The target was the ribonuclease P protein component from Pyramidobacter.

Target sequence: MVFPYPASLRLKQGWEYDTLFRTGSRLKGRLVRLLFVKAPDGKTRFAMAVGRKVAKAHLRNRGRRMLKESLRRLHPWMKEGWWFACMLNEQGLRAKADEVYADLGALLKRRGFMKDDWPGAIWYQ

Starting minibinder sequence: MSRRERLARLERRVQRRLRRLYRRLQELYRQGHGSGVSPETRNEFVFDPVDPPYRPPSPEFRRVLREQRAANRLLNWVLDNQ

Co-folded model of the target and the binder:
């Protein structure tokens, strides 16, 4: 079994989303957009979103899967204490999974959310 | 008191304020003040899990959100200057 994405890592309640979308700070990459706030429960947790008007449900499901795969790989290397909303733009929905992963990792590293020993977003090396 | 000690004290104070504000939002939400994501955002994004019903935020809910945003900005400034 490879790195699971457990349900405990998810944000679930509407006020948690409202906190992120109304009060969160923003980071924008080429493929991914992030919102973040300090976690009131001290645990790093995530919400994922894709555009409602973007293409058919199959593409939206692919986008959510790419975000889940990226977060599954990144979360063990992330510092605790933050809530994030992770969103793909239209270009990100058409990108490869490793490109989404690299873009997300770069955003997180730039703001200091990655542990110092994270090897980077290199898939095979 | 050194600059580092003043920033660390400020950080702790801001984090306590954020925890208090989050508890207040949770209580207001249980009392029916406001909902999660606005209709405009729901029209643009699909979330996982299911979107909760929208309720417009009360003036008190909006006030607490503004205080939370300000505290979050201050925390980010403190963290960037350490």
């Amino acid at each position: 079994m490879v790195f699971p994405y457990p349900a405990s890592l998810r944000l679930k309640q509407g006020w948690e989303y409202d906190t992120l979308f109304r009060t969160g700070s923003r980071l924008k990459g080429r493929l991914v957009r992030l919102l973040f706030v300090k976690a009131p429960d001290g645990k790093t947790r995530f919400a994922m979103a894709v555009g409602r008007k973007v293409a058919k449900a199959h593409l939206r499901n692919r986008g959510r899967r790419m975000l889940k795969e990226s977060l599954r790989r990144l979360h063990p290397w992330m510092k605790e204490g933050w809530w994030f909303a992770c969103m793909l733009n239209e270009q990100g929905l058409r990108a490869k999974a490793d490109e989404v992963y690299a873009d997300l990792g770069a955003l997180l590293k730039r703001r200091g959310f990655m542990k110092d020993d994270w090897p980077g977003a290199i898939w095979y090396q | 008191m050194s600059r580092r000690e003043r920033l660390a004290r400020l950080e702790r104070r801001v984090q306590r304020r954020l925890r208090r504000l989050y508890r207040r939002l949770q209580e207001l939400y249980r009392q029916g003040h406001g909902s999660g994501v606005s209709p405009e955002t729901r029209n643009e994004f699909v979330f996982d899990p299911v979107d909760p019903p929208y309720r417009p935020p009360s003036p008190e809910f909006r006030r607490v959100l503004r205080e939370q945003r300000a505290a979050n900005r201050l925390l980010n400034w403190v963290l960037d200057n350490q």

All structures and binding effects described here were computed, and experiments might show otherwise.

The first variant combined Gly36Ser and Glu44Pro. Binder Gly36, in a loop, grazed target Gly14, Trp15 and Asp18, while Glu44, in helix 2, shared a backbone hydrogen bond with target Arg52. Together the replacements sharply lowered predicted affinity and were dropped. The binder could not be placed reliably, possibly because proline lacks a backbone NH or serine restricted the loop.

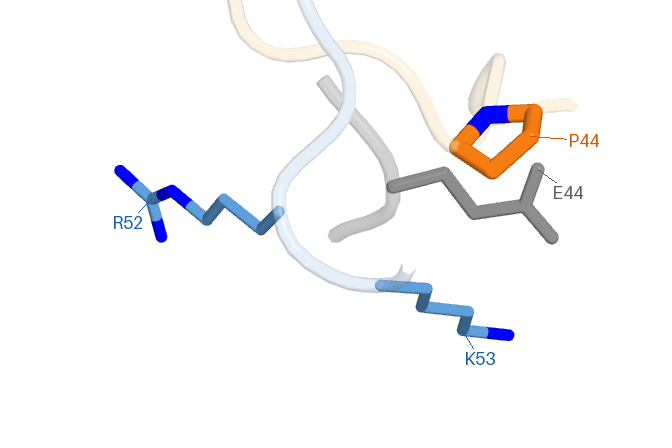
Glu44Pro beside target Arg52 and Lys53, with the old side chain gray, the new one orange and target residues blue. Throughout, dashed lines are the polar contacts of just the one model drawn; the text goes by what most predictions agree on, which may be fewer bonds.

Asp51Leu was paired with Phe61Met. Loop residue Asp51 had formed a salt bridge with target Arg52, and Phe61, in helix 3, had brushed target Asp18. The pair was expected to raise affinity and became the running best. Leu51 packed against target Tyr17 while Met61 had no steady partner, suggesting that the new hydrophobic contact helped, although neither replacement was tested alone.

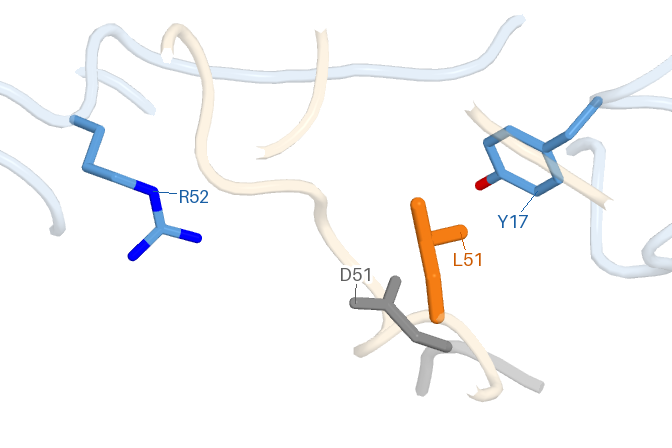
Asp51Leu with target Tyr17 and Arg52.

Asp48Glu lengthened a loop residue that lay against target Arg64 and shared a backbone hydrogen bond with target Met48. The variant was predicted to bind more strongly than the running best and replaced it. Glu48 formed a salt bridge with target Arg10, probably brought within reach by the extra methylene.

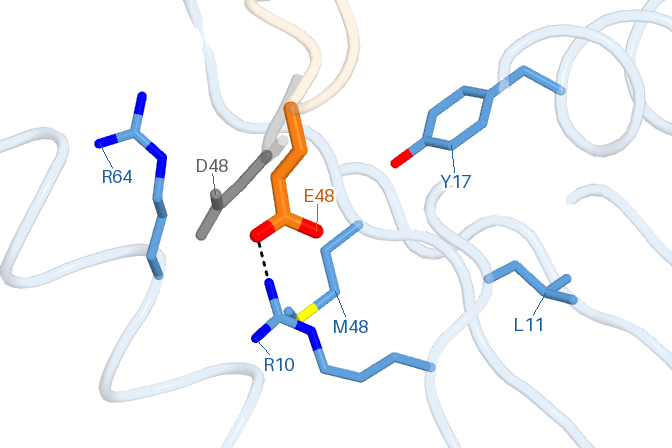
Asp48Glu with target Arg10, Met48 and Arg64.

Glu48Leu exchanged that partner of target Arg10 for a hydrophobic residue. The computed result was a large setback, and glutamate stayed. Leu48 made no lasting target contact, implying that this basic patch called for negative charge as well as reach.

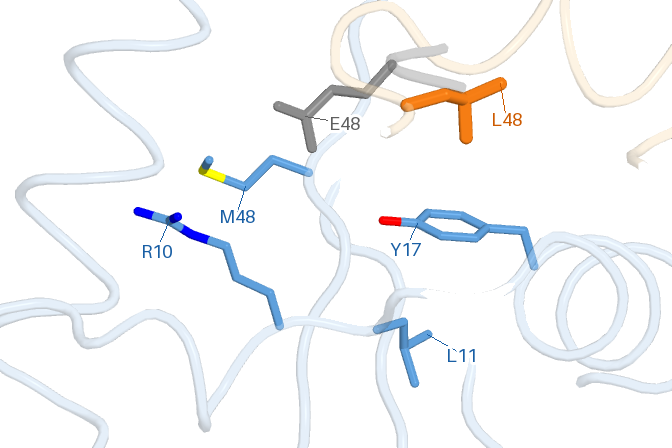
Glu48Leu with target Arg10, Tyr17 and Met48.

Phe45Val shrank a loop residue that rested on target Arg33, Ala49 to Gly51, and Met87 to Asn89. The modelled grip was far looser than before, so Phe45 was retained. Val45 reached only target Ala49, apparently too small to cover the surface beneath the ring.

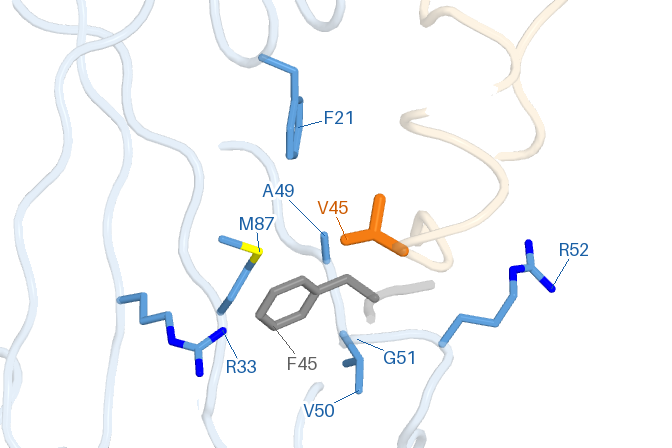
Phe45Val with target Arg33, Ala49, Val50 and Met87.

Met61Tyr placed a ring where methionine had come to lean on target Arg22. Relative to the running best, predicted affinity was essentially unchanged, and Met61 remained. Tyr61 hydrogen-bonded to target Asp18, but binder Phe47 and Pro49 lost their packing against target Tyr17, perhaps offsetting the gain.

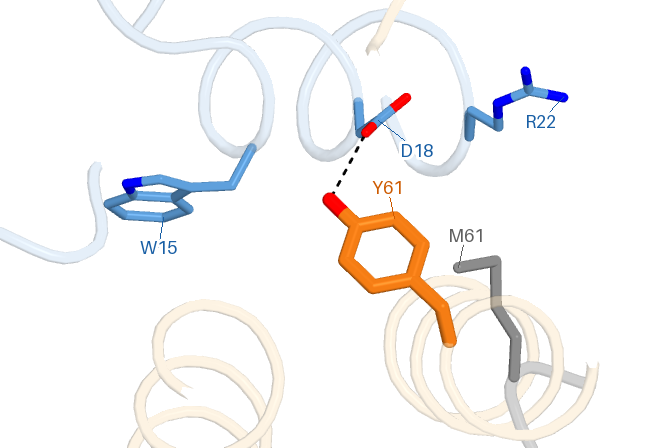
Met61Tyr with target Trp15, Asp18 and Arg22.

Pro49Ile altered a loop residue lying against target Lys12 and Tyr17. It left computed affinity about the same and was not adopted. Isoleucine touched the same residues, so either nonpolar side chain seemed adequate.

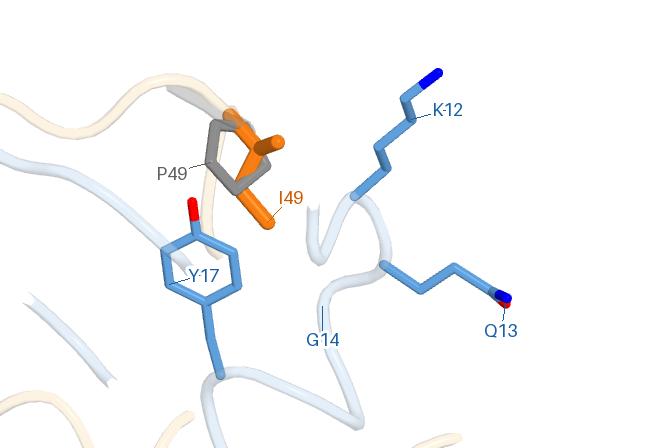
Pro49Ile with target Lys12 and Tyr17.

Phe45Asn and Val46Ile changed the ring spanning target Ala49 and Met87 and its neighbour, which bonded to the backbone of target Val50 and touched Arg52. The pair was expected to lower affinity greatly and was discarded. Ile46 preserved valine's contacts and added target Arg60, whereas Asn45 kept only Ala49 of the ring's packing partners, making loss of the ring the likelier cause.

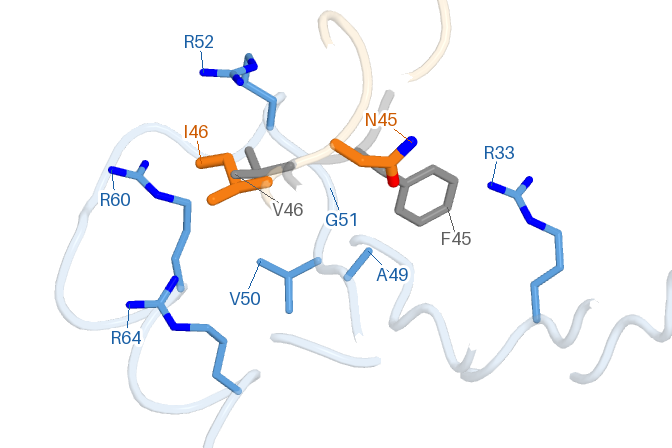
Phe45Asn and Val46Ile with target Ala49, Val50, Arg52 and Arg60.

Arg19Lys accompanied Glu44Asp. Arg19, in helix 1, had skimmed target Pro40, and Glu44 had been salt-bridged to target Arg33. The variant was predicted to bind less strongly than the running best and was set aside. Lys19 had no stable contact. Asp44 kept the backbone bond to target Arg52 but lost the salt bridge, plausibly because it was too short.

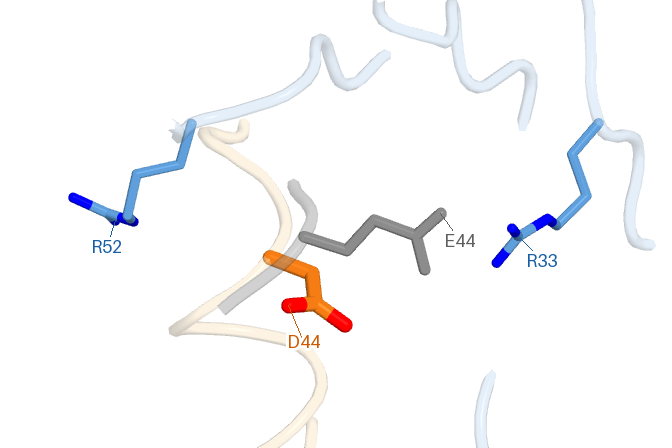
Glu44Asp with target Arg33 and Arg52.

Leu25Gly removed a helix 1 side chain that scarcely reached target Thr23. The prediction was an improvement, and it was carried forward. Gly25 only grazed target Trp15, but binder Tyr22 now packed against target Trp15 and Trp83 and made a backbone hydrogen bond to the former. Glycine usually destabilizes helices, yet here the lost bulk may have let the helix settle against Trp15.

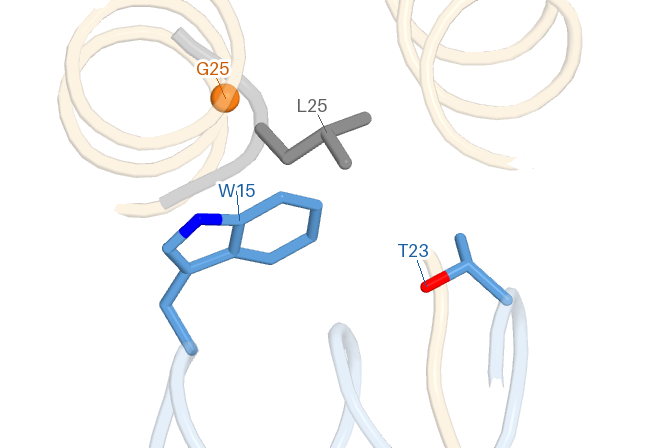
Leu25Gly with target Trp15 and Thr23.

Phe45Arg was combined with Met61Ile. Phe45 had covered target Arg33, Ala49 to Gly51 and Met87, and Met61 by then touched target Trp15. The modelled grip was looser than before, and neither replacement was kept. Ile61 still met Trp15, and Arg45 retained some packing. However, its charge sat near target Arg33, which lost its salt bridge to binder Glu44, pointing to repulsion.

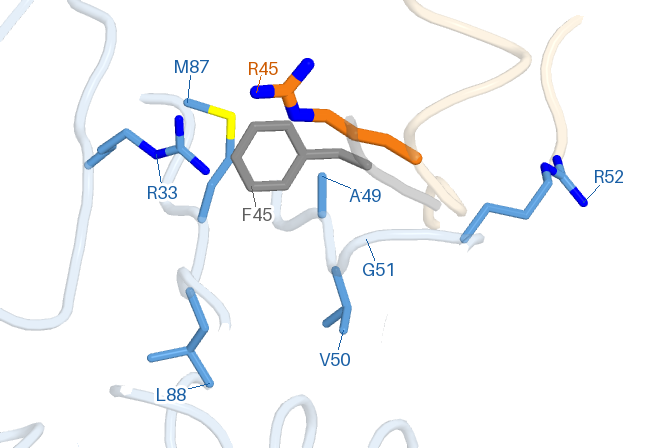
Phe45Arg with target Arg33, Ala49 and Met87.

Val37Phe and Phe45Gln changed a loop residue resting on target Phe21 and the ring over target Ala49 and Met87. Relative to the running best, predicted affinity fell steeply, and both were rejected. Phe37 merely brushed target Asp18 and Arg22, while Gln45 hydrogen-bonded to target Arg60 and the Val50 backbone. These polar bonds apparently could not replace the hydrophobic packing lost at both sites.

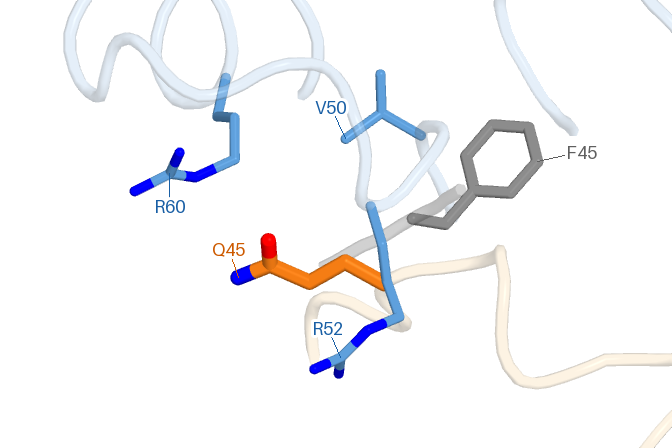
Phe45Gln with target Val50, Arg52 and Arg60, the old binder overlaid on the new pose.

Val46Ile was joined by Phe47Arg. Val46 had paired with the backbone of target Val50 and touched Arg52 and Arg60, while Phe47 nestled against target Tyr17, Phe21 and Ala49. The replacements greatly reduced computed affinity and were dropped. Neither new residue held a steady contact. Since Ile46 had kept its contacts in an earlier variant, placing a charge in the aromatic patch was the more probable cause.

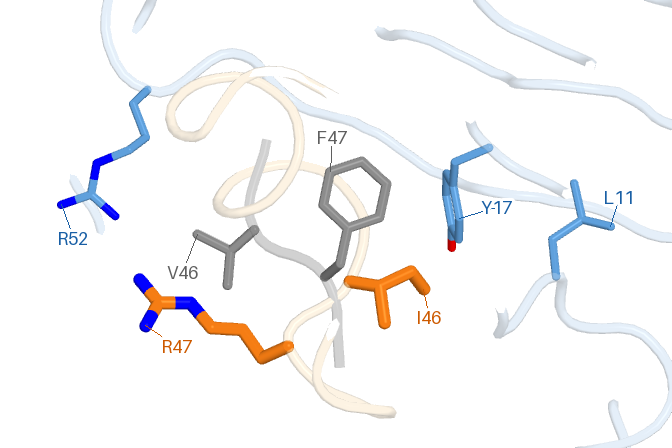
Val46Ile and Phe47Arg with target Leu11, Tyr17 and Arg52, the old binder overlaid on the new pose.

Tyr29Glu replaced a helix 1 ring lying on target Gly14 and Trp15. It was expected to lower affinity severely, so tyrosine stayed. Glu29 still touched Trp15 and hydrogen-bonded to its backbone, but lay near target Asp18, where repulsion between the acids probably outweighed that bond.

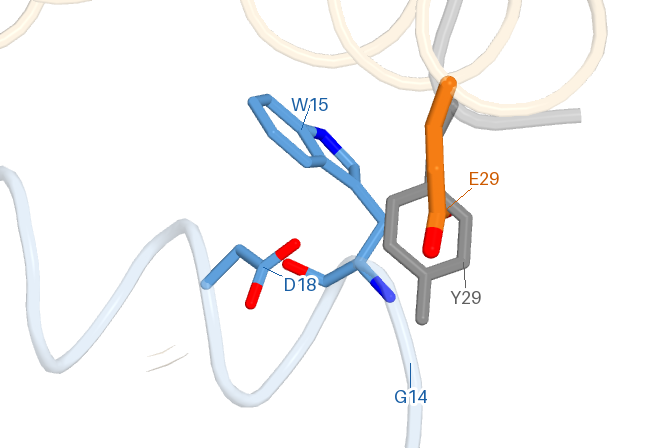
Tyr29Glu with target Gly14, Trp15 and Asp18.

Phe45Glu and Pro52Leu altered the ring over target Ala49 and Met87 and a loop proline in marginal contact with target Gln13. The variant was predicted to bind more weakly than the running best and was not retained. The binder shifted, with Glu45 salt-bridged to target Arg60 and Leu52 lacking a regular partner. Lost packing at position 45, and between binder Tyr22 and target Trp15 and Trp83, likely contributed.

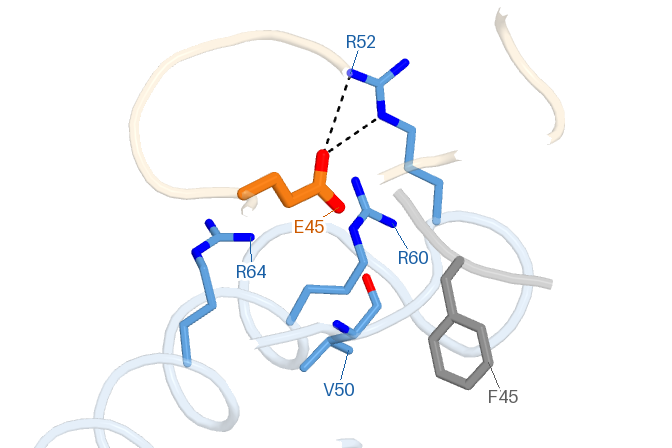
Phe45Glu with target Val50, Arg52, Arg60 and Arg64, the old binder overlaid on the new pose.

Tyr54Asp changed a loop residue that only lightly touched target Arg22. This was a computed setback, and Tyr54 was kept. Asp54 made no persistent contact, and binder Pro49 parted from target Gln13, but these small changes did not clearly explain the result.

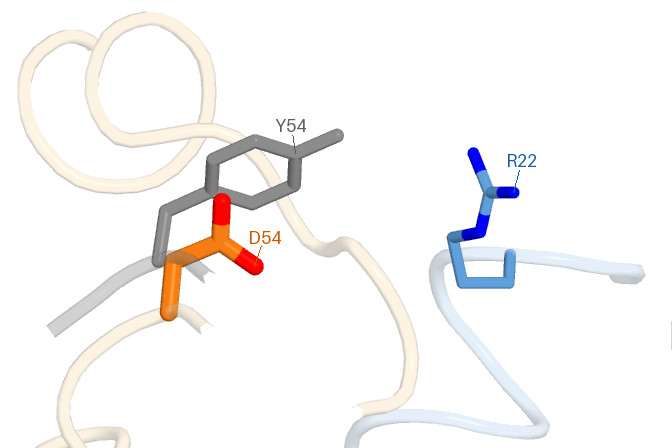
Tyr54Asp with target Arg22.

Pro49Asn and Val50Pro moved a proline one step along the loop. Pro49 had rested on target Gln13, which Val50 just grazed. The modelled grip was tighter than before, and this variant became the running best. Asn49 made a backbone hydrogen bond to Gln13, Pro50 remained peripheral, and binder Glu48 traded target Arg64 for Arg10. The two replacements may jointly have given the loop a better-fitting shape.

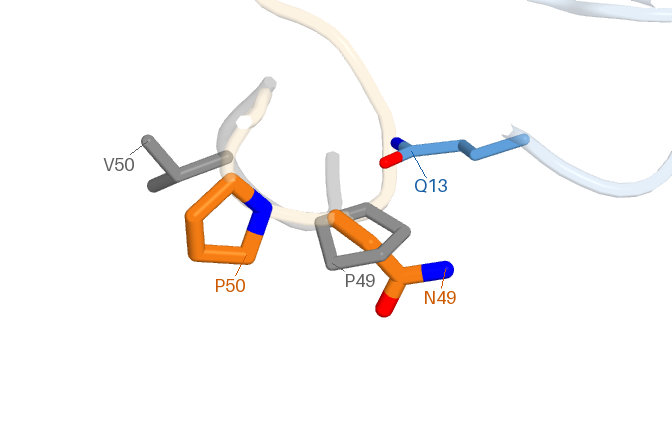
Pro49Asn and Val50Pro with target Gln13.

Arg6Leu came with Asn72Gln. Arg6, in helix 1, had no consistent target contact, whereas Asn72, in helix 3, hydrogen-bonded to target Thr23. Relative to the running best, predicted affinity was neither clearly raised nor lowered, and the pair was left out. Leu6 was also unengaged, while Gln72 touched target Val37 and bonded to the Lys38 backbone, seemingly an even exchange.

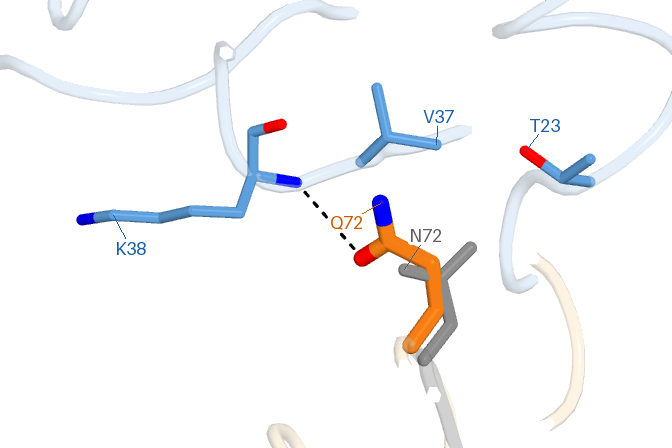
Asn72Gln with target Thr23, Val37 and Lys38.

The best design overall carried Leu25Gly, Asp48Glu, Pro49Asn, Val50Pro, Asp51Leu and Phe61Met. Its interface was modelled with confidence, and it was predicted to bind far better than the start.

Final sequence: MSRRERLARLERRVQRRLRRLYRRGQELYRQGHGSGVSPETRNEFVFENPLPPYRPPSPEMRRVLREQRAANRLLNWVLDNQ

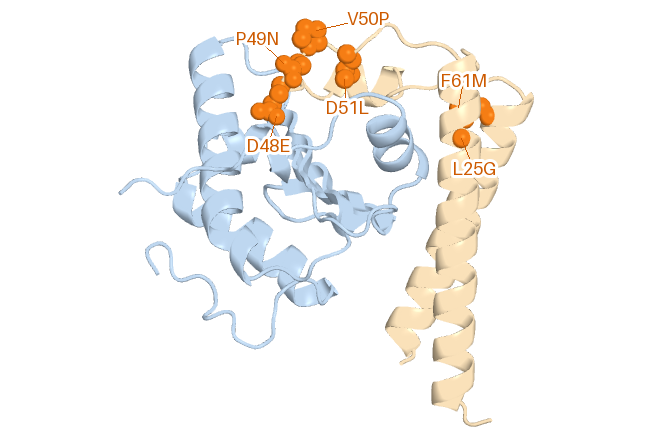
The whole final complex, with the target pale blue, the binder pale orange and side chains that differ from the start as orange spheres.

The predictions favored a binder loop that paired with the backbone of target Val50 and Arg52 through positions 46 and 44 and presented two aromatic rings: Phe45 over target Ala49 and Met87, and Phe47 against target Tyr17 and Phe21. Nonpolar Val37 and Leu51 flanked that aromatic patch. Glutamate suited position 48, facing target Arg10 and Lys68, better than aspartate or leucine, and it also appeared preferable at 44, facing target Arg33.

Around target Trp15, the predictions favored glycine at binder position 25, with Tyr22 and Tyr29 supplying the packing. They also preferred keeping Tyr54 and pairing Asn49 with Pro50, while positions 6, 49, 61 and 72 tolerated some variation. They disfavored smaller, polar or charged residues at 45 and an acid at 29 near target Asp18. On the less direct evidence of paired replacements, proline at 44, arginine at 47 and a bulky ring at 37 were also best avoided.